# Stepwise mutation of a minibinder against a Balneolaceae pyrophosphokinase

The target was 2-amino-4-hydroxy-6-hydroxymethyldihydropteridine pyrophosphokinase from Balneolaceae.

Target sequence: MATVVVALGSNVGNRHQHLMDAAEFLEELSVQPLRKSSIFITAPVGPSTRDFYNAVVVMTTNKNPKPLIKNFKDFEQQHGRSANQPKWSARTIDLDIISYGDLVIQTYNLIIPHPEYRKRLFVLTPLAEVIPDWNDPQTGTSITELTSEAPELRLEKTDLRW

Starting binder sequence: MIFVIRVVFPNGTSVYVRNYATKSNPSKYKVLVAPDDDDDDDDDDYYEVEIYYVWVNGELTPKYKILRKVKI

This is the structural model for those sequences.
Amino acid sequence: MATVVVALGSNVGNRHQHLMDAAEFLEELSVQPLRKSSIFITAPVGPSTRDFYNAVVVMTTNKNPKPLIKNFKDFEQQHGRSANQPKWSARTIDLDIISYGDLVIQTYNLIIPHPEYRKRLFVLTPLAEVIPDWNDPQTGTSITELTSEAPELRLEKTDLRW
Amino acid sequence: MIFVIRVVFPNGTSVYVRNYATKSNPSKYKVLVAPDDDDDDDDDDYYEVEIYYVWVNGELTPKYKILRKVKI
């Protein structure tokens, strides 16, 4: 059984509802109850992009990384699709594995920990909320140090329940 | 600091491993890697590789050692 850190993001439609639907999906998939961060709003760069709703959850699984990723991809592709929408419609929710236990994997189609998370305050800030003593599996770097080194980004913590 | 090391497999192919060290003397770690030609969703075979650091001509230099094959 492995502990998995999952980042969630949504910037289309009812973003709050999309996060709640994803949490329900992850709750059914997880062996133990989820640990969920607050929902944060990330202001976009540029006027044409809606703000993202971002959060982190901690789940547990007996699945290996690739089967787990397949479950995430299947959910992302099916979520929010109506009968009259094209199959290539924009996704309503993004699910990313940030870490899978203490594993470090680097292949052309699977990189764990997530290769960009160390630069993403919209991941690091909610992660610090749910695991304040977390350390990077590859480098041993504390969440506090990672957060202090990441590029600045305006984040707003919400009171939204989920 | 980010740098890369080329890991060469027994069949002569290679991959690059990215290191995200933030310390001046980074600790060794293990990484699971596979050749680029490994083409599918069903292939769980990896090499477990240890990354470690040595001083070479006054420069901290990453090195590797292939430890074993791993299936996950």

All structures and binding outcomes described here were predicted by computation, and none was measured in an experiment.

## Step 1

The binder mutations Asp38Glu + Asp41Thr + Ile72Val left predicted binding essentially unchanged. The two loop aspartates had only grazed target Tyr108 and Lys66, respectively, and their replacements made no lasting contact. Val72 packed against target Pro65, which isoleucine had merely brushed. The starting sequence remained the working design.

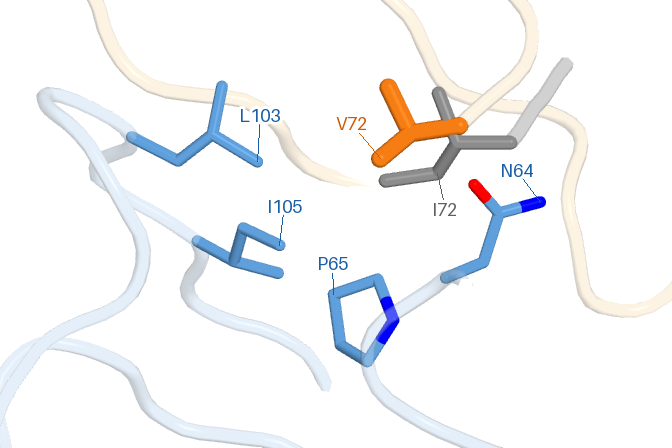
Ile72Val near target Asn64, Pro65, Leu103 and Ile105, with the old side chain in gray, the new one in orange and target residues in blue. Dashes in these pictures mark polar contacts in a single prediction; only those that persist from model to model count as bonds in the text.

## Step 2

Leu32Phe + Ile72Tyr greatly underperformed in silico and was discarded. Leu32, in the binder's third strand, had formed backbone-to-backbone hydrogen bonds with target Val104 and Gln106, as paired strands do, while packing against target Ile105. The variant could not be placed reliably on the target, and the effects of the two mutations could not be separated.

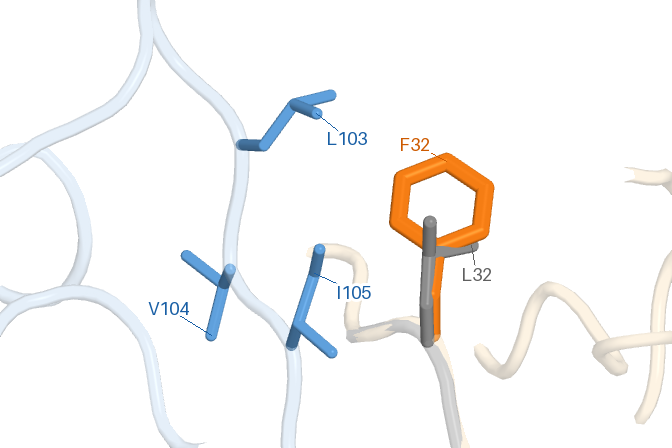
Leu32Phe beside target Leu103, Val104 and Ile105.

## Step 3

With Tyr20Leu, predicted binding was weaker. Tyr20, in the binder's second strand, had rested against target Arg118 and Gln138. Leucine kept both partners and added target Thr139, which suggested that the kind of contact mattered: an aromatic ring can stack against guanidinium and amide groups as an aliphatic side chain cannot. Tyrosine was retained.

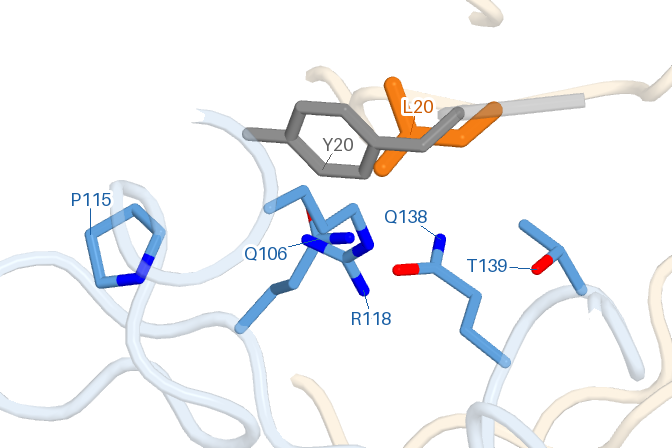
Tyr20Leu among target Arg118, Gln138 and Thr139.

## Step 4

Thr22Ser made no appreciable difference to predicted affinity and was not adopted. This loop position gave up a hydrogen bond to target Thr141 for a faint contact with target Glu145, so the bond probably contributed little.

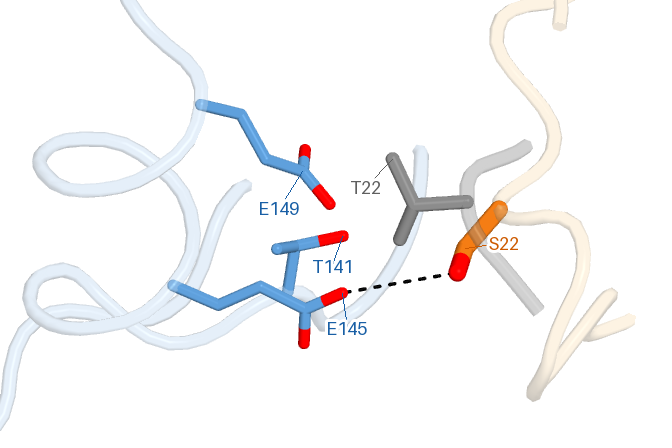
Thr22Ser near target Thr141, Glu145 and Glu149.

## Step 5

Tyr20Arg + Thr22Gly + Ile72Leu was expected to reduce affinity and was set aside. Arg20 packed against target Arg118 and Thr139, bringing two positive charges close together. Gly22 lost the hydrogen bond to target Thr141, and binder Arg18 lost its backbone hydrogen bond to target Gln138. Leu72, like isoleucine, touched the target only lightly. Charge repulsion was a plausible cause, although it was not isolated.

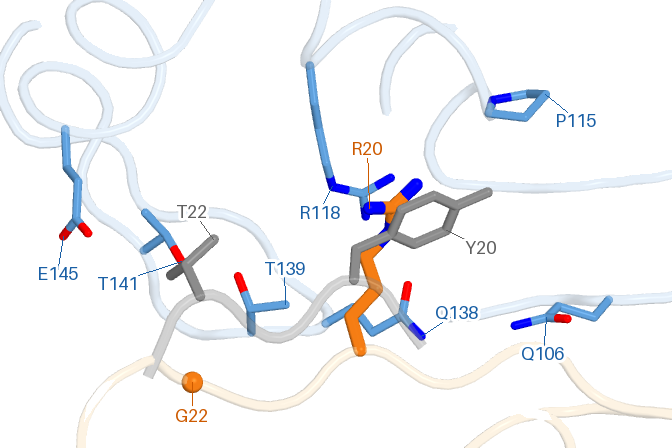
Tyr20Arg + Thr22Gly with target Arg118, Gln138, Thr139 and Thr141.

## Step 6

Predicted binding was much weaker with Asn19Ser + Leu32Phe + Asp43Leu, and the working design stood. Phe32 preserved the strand pairing and packed against target Leu103 as well as Ile105, while binder Asp36 gained packing on target Tyr108. Position 19 lost only a marginal contact with target Gln138, and position 43 had no stable partner before or after. These contacts did not explain the decline.

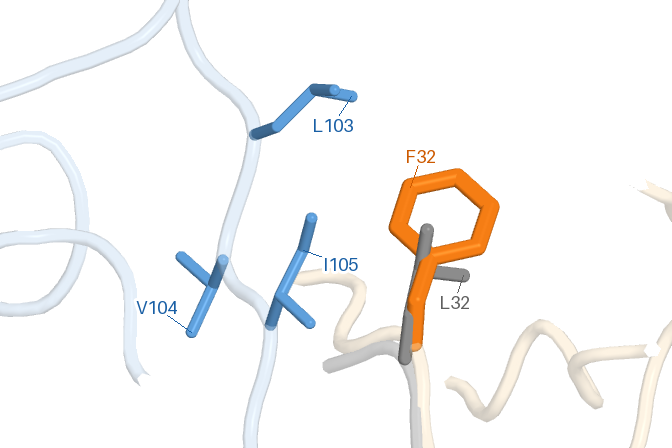
Leu32Phe alongside target Leu103, Val104 and Ile105.

## Step 7

Arg6Lys + Ala34Pro + Asp36Glu was expected to reduce affinity sharply and was rejected. No dependable complex emerged. Binder Arg6 had made no persistent contact, while Ala34 had skimmed target Gln106 and Thr107, and Asp36 target Tyr108. Proline restricts the backbone and might have distorted the loop leaving the paired strand, but it was not tested alone.

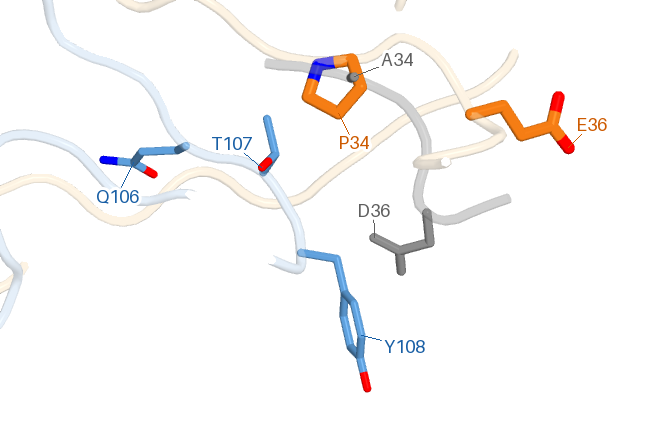
Ala34Pro + Asp36Glu near target Gln106, Thr107 and Tyr108.

## Step 8

Ile2Val + Ile72Leu outperformed the working design in silico and replaced it. Position 2, in the first strand, had no stable target contact with either side chain. The terminal residue went from glancing contacts with target Asn64, Pro65 and Ile105 to a backbone hydrogen bond with Asn64, and binder Asp36 packed against target Tyr108. A better-seated terminus may have helped, although Leu72 had not formed that bond in step 5.

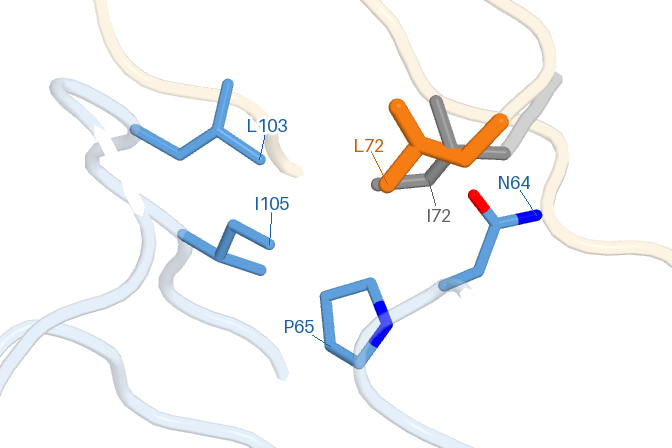
Ile72Leu beside target Asn64, Pro65, Leu103 and Ile105.

## Step 9

Ala34Gln was expected to enhance affinity and was carried forward. Alanine had scarcely reached target Gln106 and Thr107, whereas the longer glutamine packed against Thr107. Further along the binder loop, Asp41 gained a hydrogen bond to target Tyr108 as Asp36 lost its packing there. The benefit of this single mutation may have come from its added reach, from resettling of the loop, or from both.

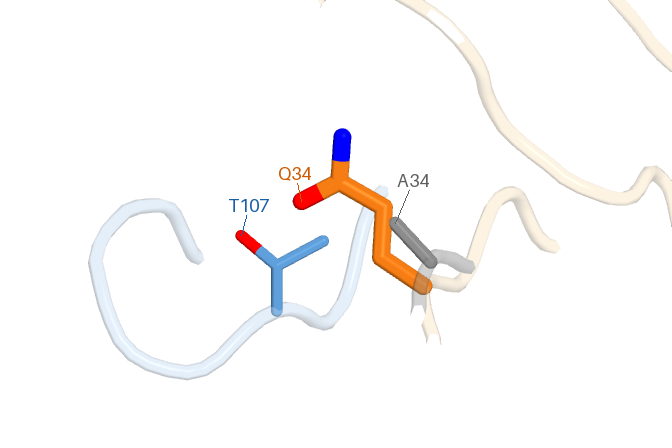
Ala34Gln next to target Thr107.

## Step 10

Arg18Glu + Tyr20Arg made predicted binding far weaker and was not kept. Binder Arg18 had made backbone hydrogen bonds to target Gln106 and Gln138, and Tyr20 had packed against target Arg118 and Gln138. The variant had no reliable binding mode, so a repeat of the repulsion suspected in step 5 could only be inferred.

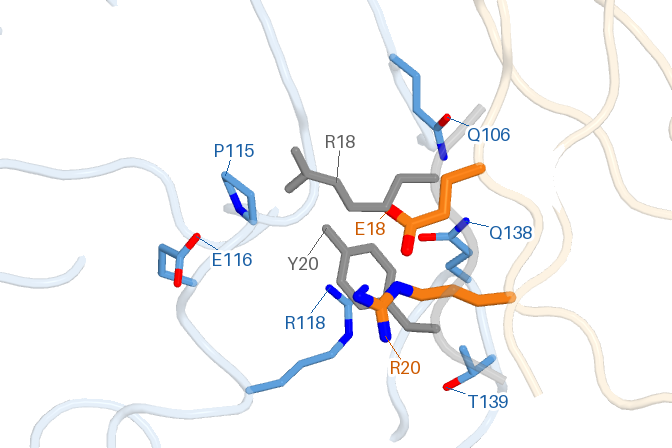
Arg18Glu + Tyr20Arg with target Gln106, Glu116, Arg118 and Gln138.

## Step 11

Arg18Glu + Tyr20Arg + Ser24Glu underperformed by a wide margin in silico and was dropped. Binder Ser24, in a loop, had lacked a regular target partner. A glutamate there did not offset the two strand mutations, and the bound arrangement again stayed uncertain.

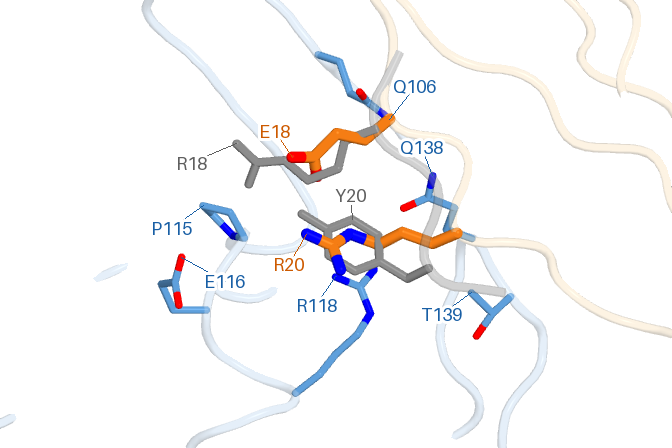
Arg18Glu + Tyr20Arg amid target Gln106, Arg118, Gln138 and Thr139.

## Step 12

For Asn19Pro + Ser27Val + Lys30Pro, predicted binding was much weaker, and the working design was retained. Binder Asn19 and Lys30 had only brushed target Gln138 and Val104, respectively, and Ser27 had held no stable contact. Both prolines, however, fell within strands. Because proline lacks a backbone amide hydrogen, disruption of the sheet could explain why no credible complex was obtained.

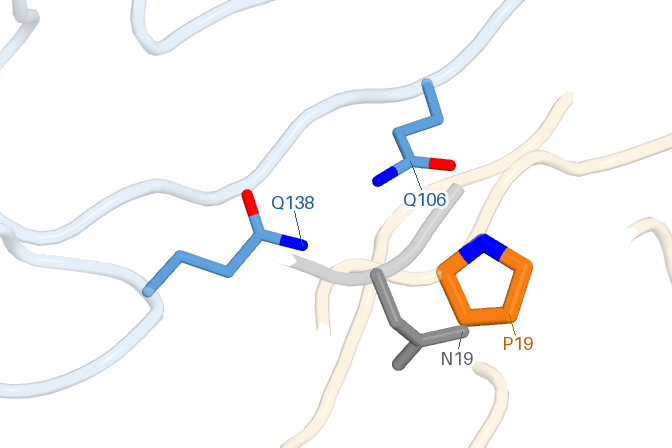
Asn19Pro near target Gln106 and Gln138.

## Step 13

Val17Gly + Val33Gln + Asp41Tyr was expected to reduce affinity greatly and was discarded. The two strand valines had lightly touched target Gln106, with Val33 also reaching Thr107. Binder Asp41 had hydrogen-bonded to target Tyr108 and, through a backbone bond, to Lys66. The variant could not be positioned with confidence; loss of strand-favoring valines or of the loop's polar contacts were both possible reasons.

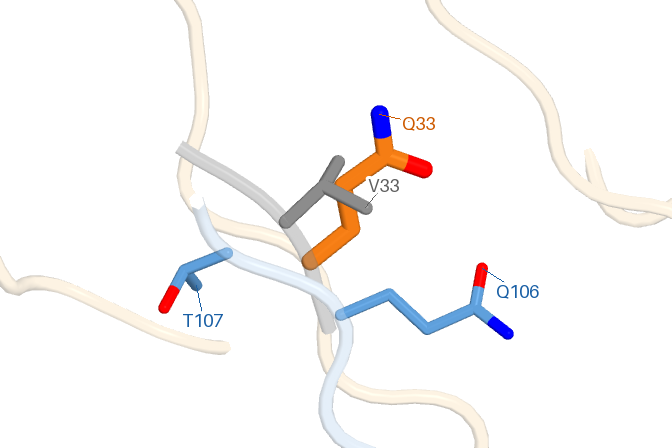
Val33Gln beside target Gln106 and Thr107.

## Step 14

With Thr22Tyr + Tyr29Phe + Tyr47Trp, predicted binding was stronger, and all three mutations entered the working design. Thr22 had by then only grazed target Thr141, whereas Tyr22 lay across target Thr141, Glu145, Leu146 and Glu149. Binder Lys23 and Ser24 gained backbone hydrogen bonds to target Glu145, and Tyr20 gained a hydrogen bond to target Arg118.

Phe29 kept its packing against target Val104 and Gln138 but, lacking the hydroxyl, lost its hydrogen bond to Gln138. Position 47 still made no lasting contact. The large ring at position 22, extending the interface onto a target helix, was the likeliest contributor, though no variant isolated it.

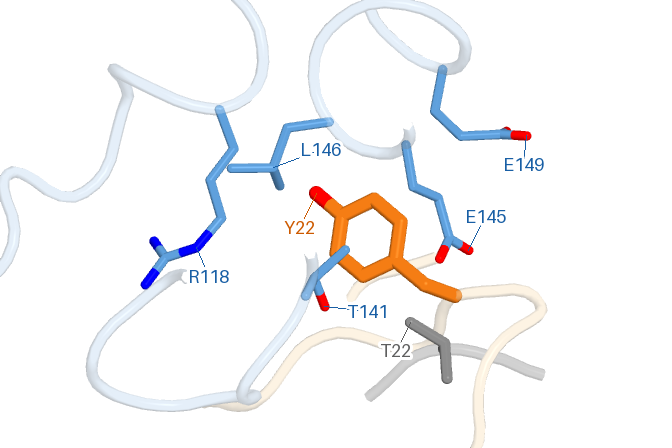
Thr22Tyr with target Thr141, Glu145, Leu146 and Glu149.

## Step 15

Tyr20Arg + Ser27Pro underperformed in silico and was not adopted. Tyr20's hydrogen bond to target Arg118 and its packing against Arg118, Gln138 and Thr139 gave way to a slight touch on Thr139. Pro27 packed against target Thr139 but lost serine's backbone-to-backbone hydrogen bond with it. Although binder Asn19 gained packing on target Gln138, Lys23 and Ser24 lost their bonds to target Glu145, suggesting that the whole loop had loosened.

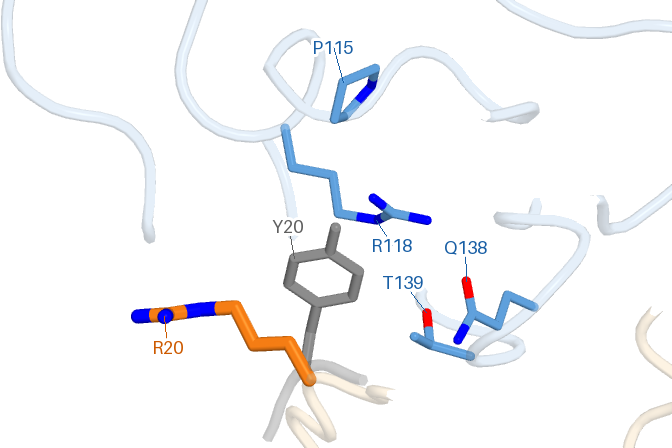
Tyr20Arg near target Pro115, Arg118, Gln138 and Thr139.

## Step 16

Leu32Tyr + Asp41Asn performed on a par with the working design in silico and was not carried forward. Tyr32 maintained the strand pairing and packed against target Leu103 in addition to Ile105. Asn41 lost the bonds that aspartate had by then made to target Lys66 and Asn109. Binder Asn19 and Leu72 gained packing on target Gln138 and Ile105, respectively, so gains and losses may have cancelled. The tolerance of tyrosine argued against ring size alone as the explanation for steps 2 and 6.

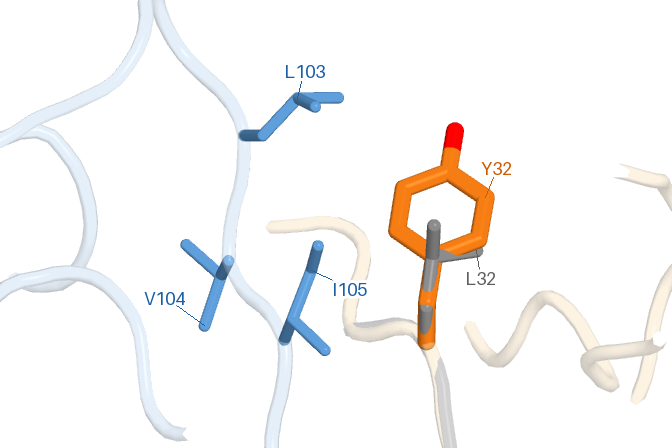
Leu32Tyr beside target Leu103, Val104 and Ile105.

## Final design

The best design overall came from step 14 and carried Ile2Val + Thr22Tyr + Tyr29Phe + Ala34Gln + Tyr47Trp + Ile72Leu. Its predicted binding was far stronger than that of the starting binder, and its interface was modelled with confidence.

Final binder sequence: MVFVIRVVFPNGTSVYVRNYAYKSNPSKFKVLVQPDDDDDDDDDDYWEVEIYYVWVNGELTPKYKILRKVKL

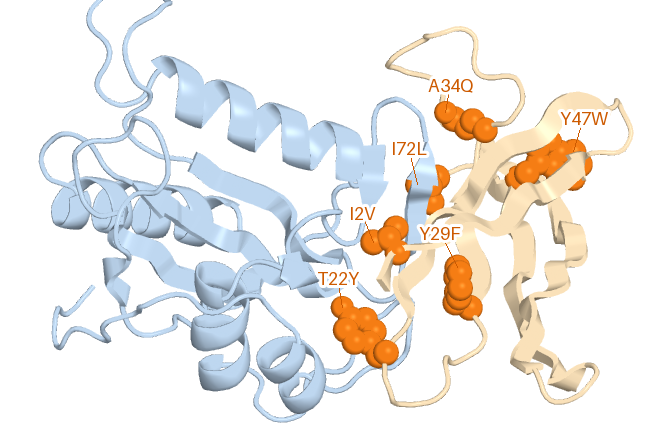
The whole final complex, with the target in pale blue, the binder in pale orange and the side chains that differ from the start as orange spheres.

## What the predictions favored

The predictions favored a binder strand paired with target Val104 and Gln106 through the backbone of Leu32, with hydrophobic packing from binder Phe29, Val31 and Leu32. In the second strand, binder Arg18 supplied backbone hydrogen bonds to target Gln106 and Gln138. Position 20 was best served by tyrosine, which could both pack against and hydrogen-bond to target Arg118.

Around this core, the favored design had a large aromatic residue at position 22 against the target helix bearing Glu145 and Glu149. Binder Lys23 formed a salt bridge with target Glu149, Ser24 bonded to target Glu145, and the Ser27 backbone paired with target Thr139. Glutamine was preferred to alanine at position 34, where it joined binder Tyr46 on target Thr107, and Leu72 made a backbone hydrogen bond to target Asn64.

The predictions disfavored leucine at binder position 20, and every combination that put arginine there, near target Arg118. Combinations containing Leu32Phe, Arg18Glu, or a new proline or glycine in the interface strands and adjoining loops also underperformed in silico. They are best avoided on this evidence, although those mutations were never examined singly.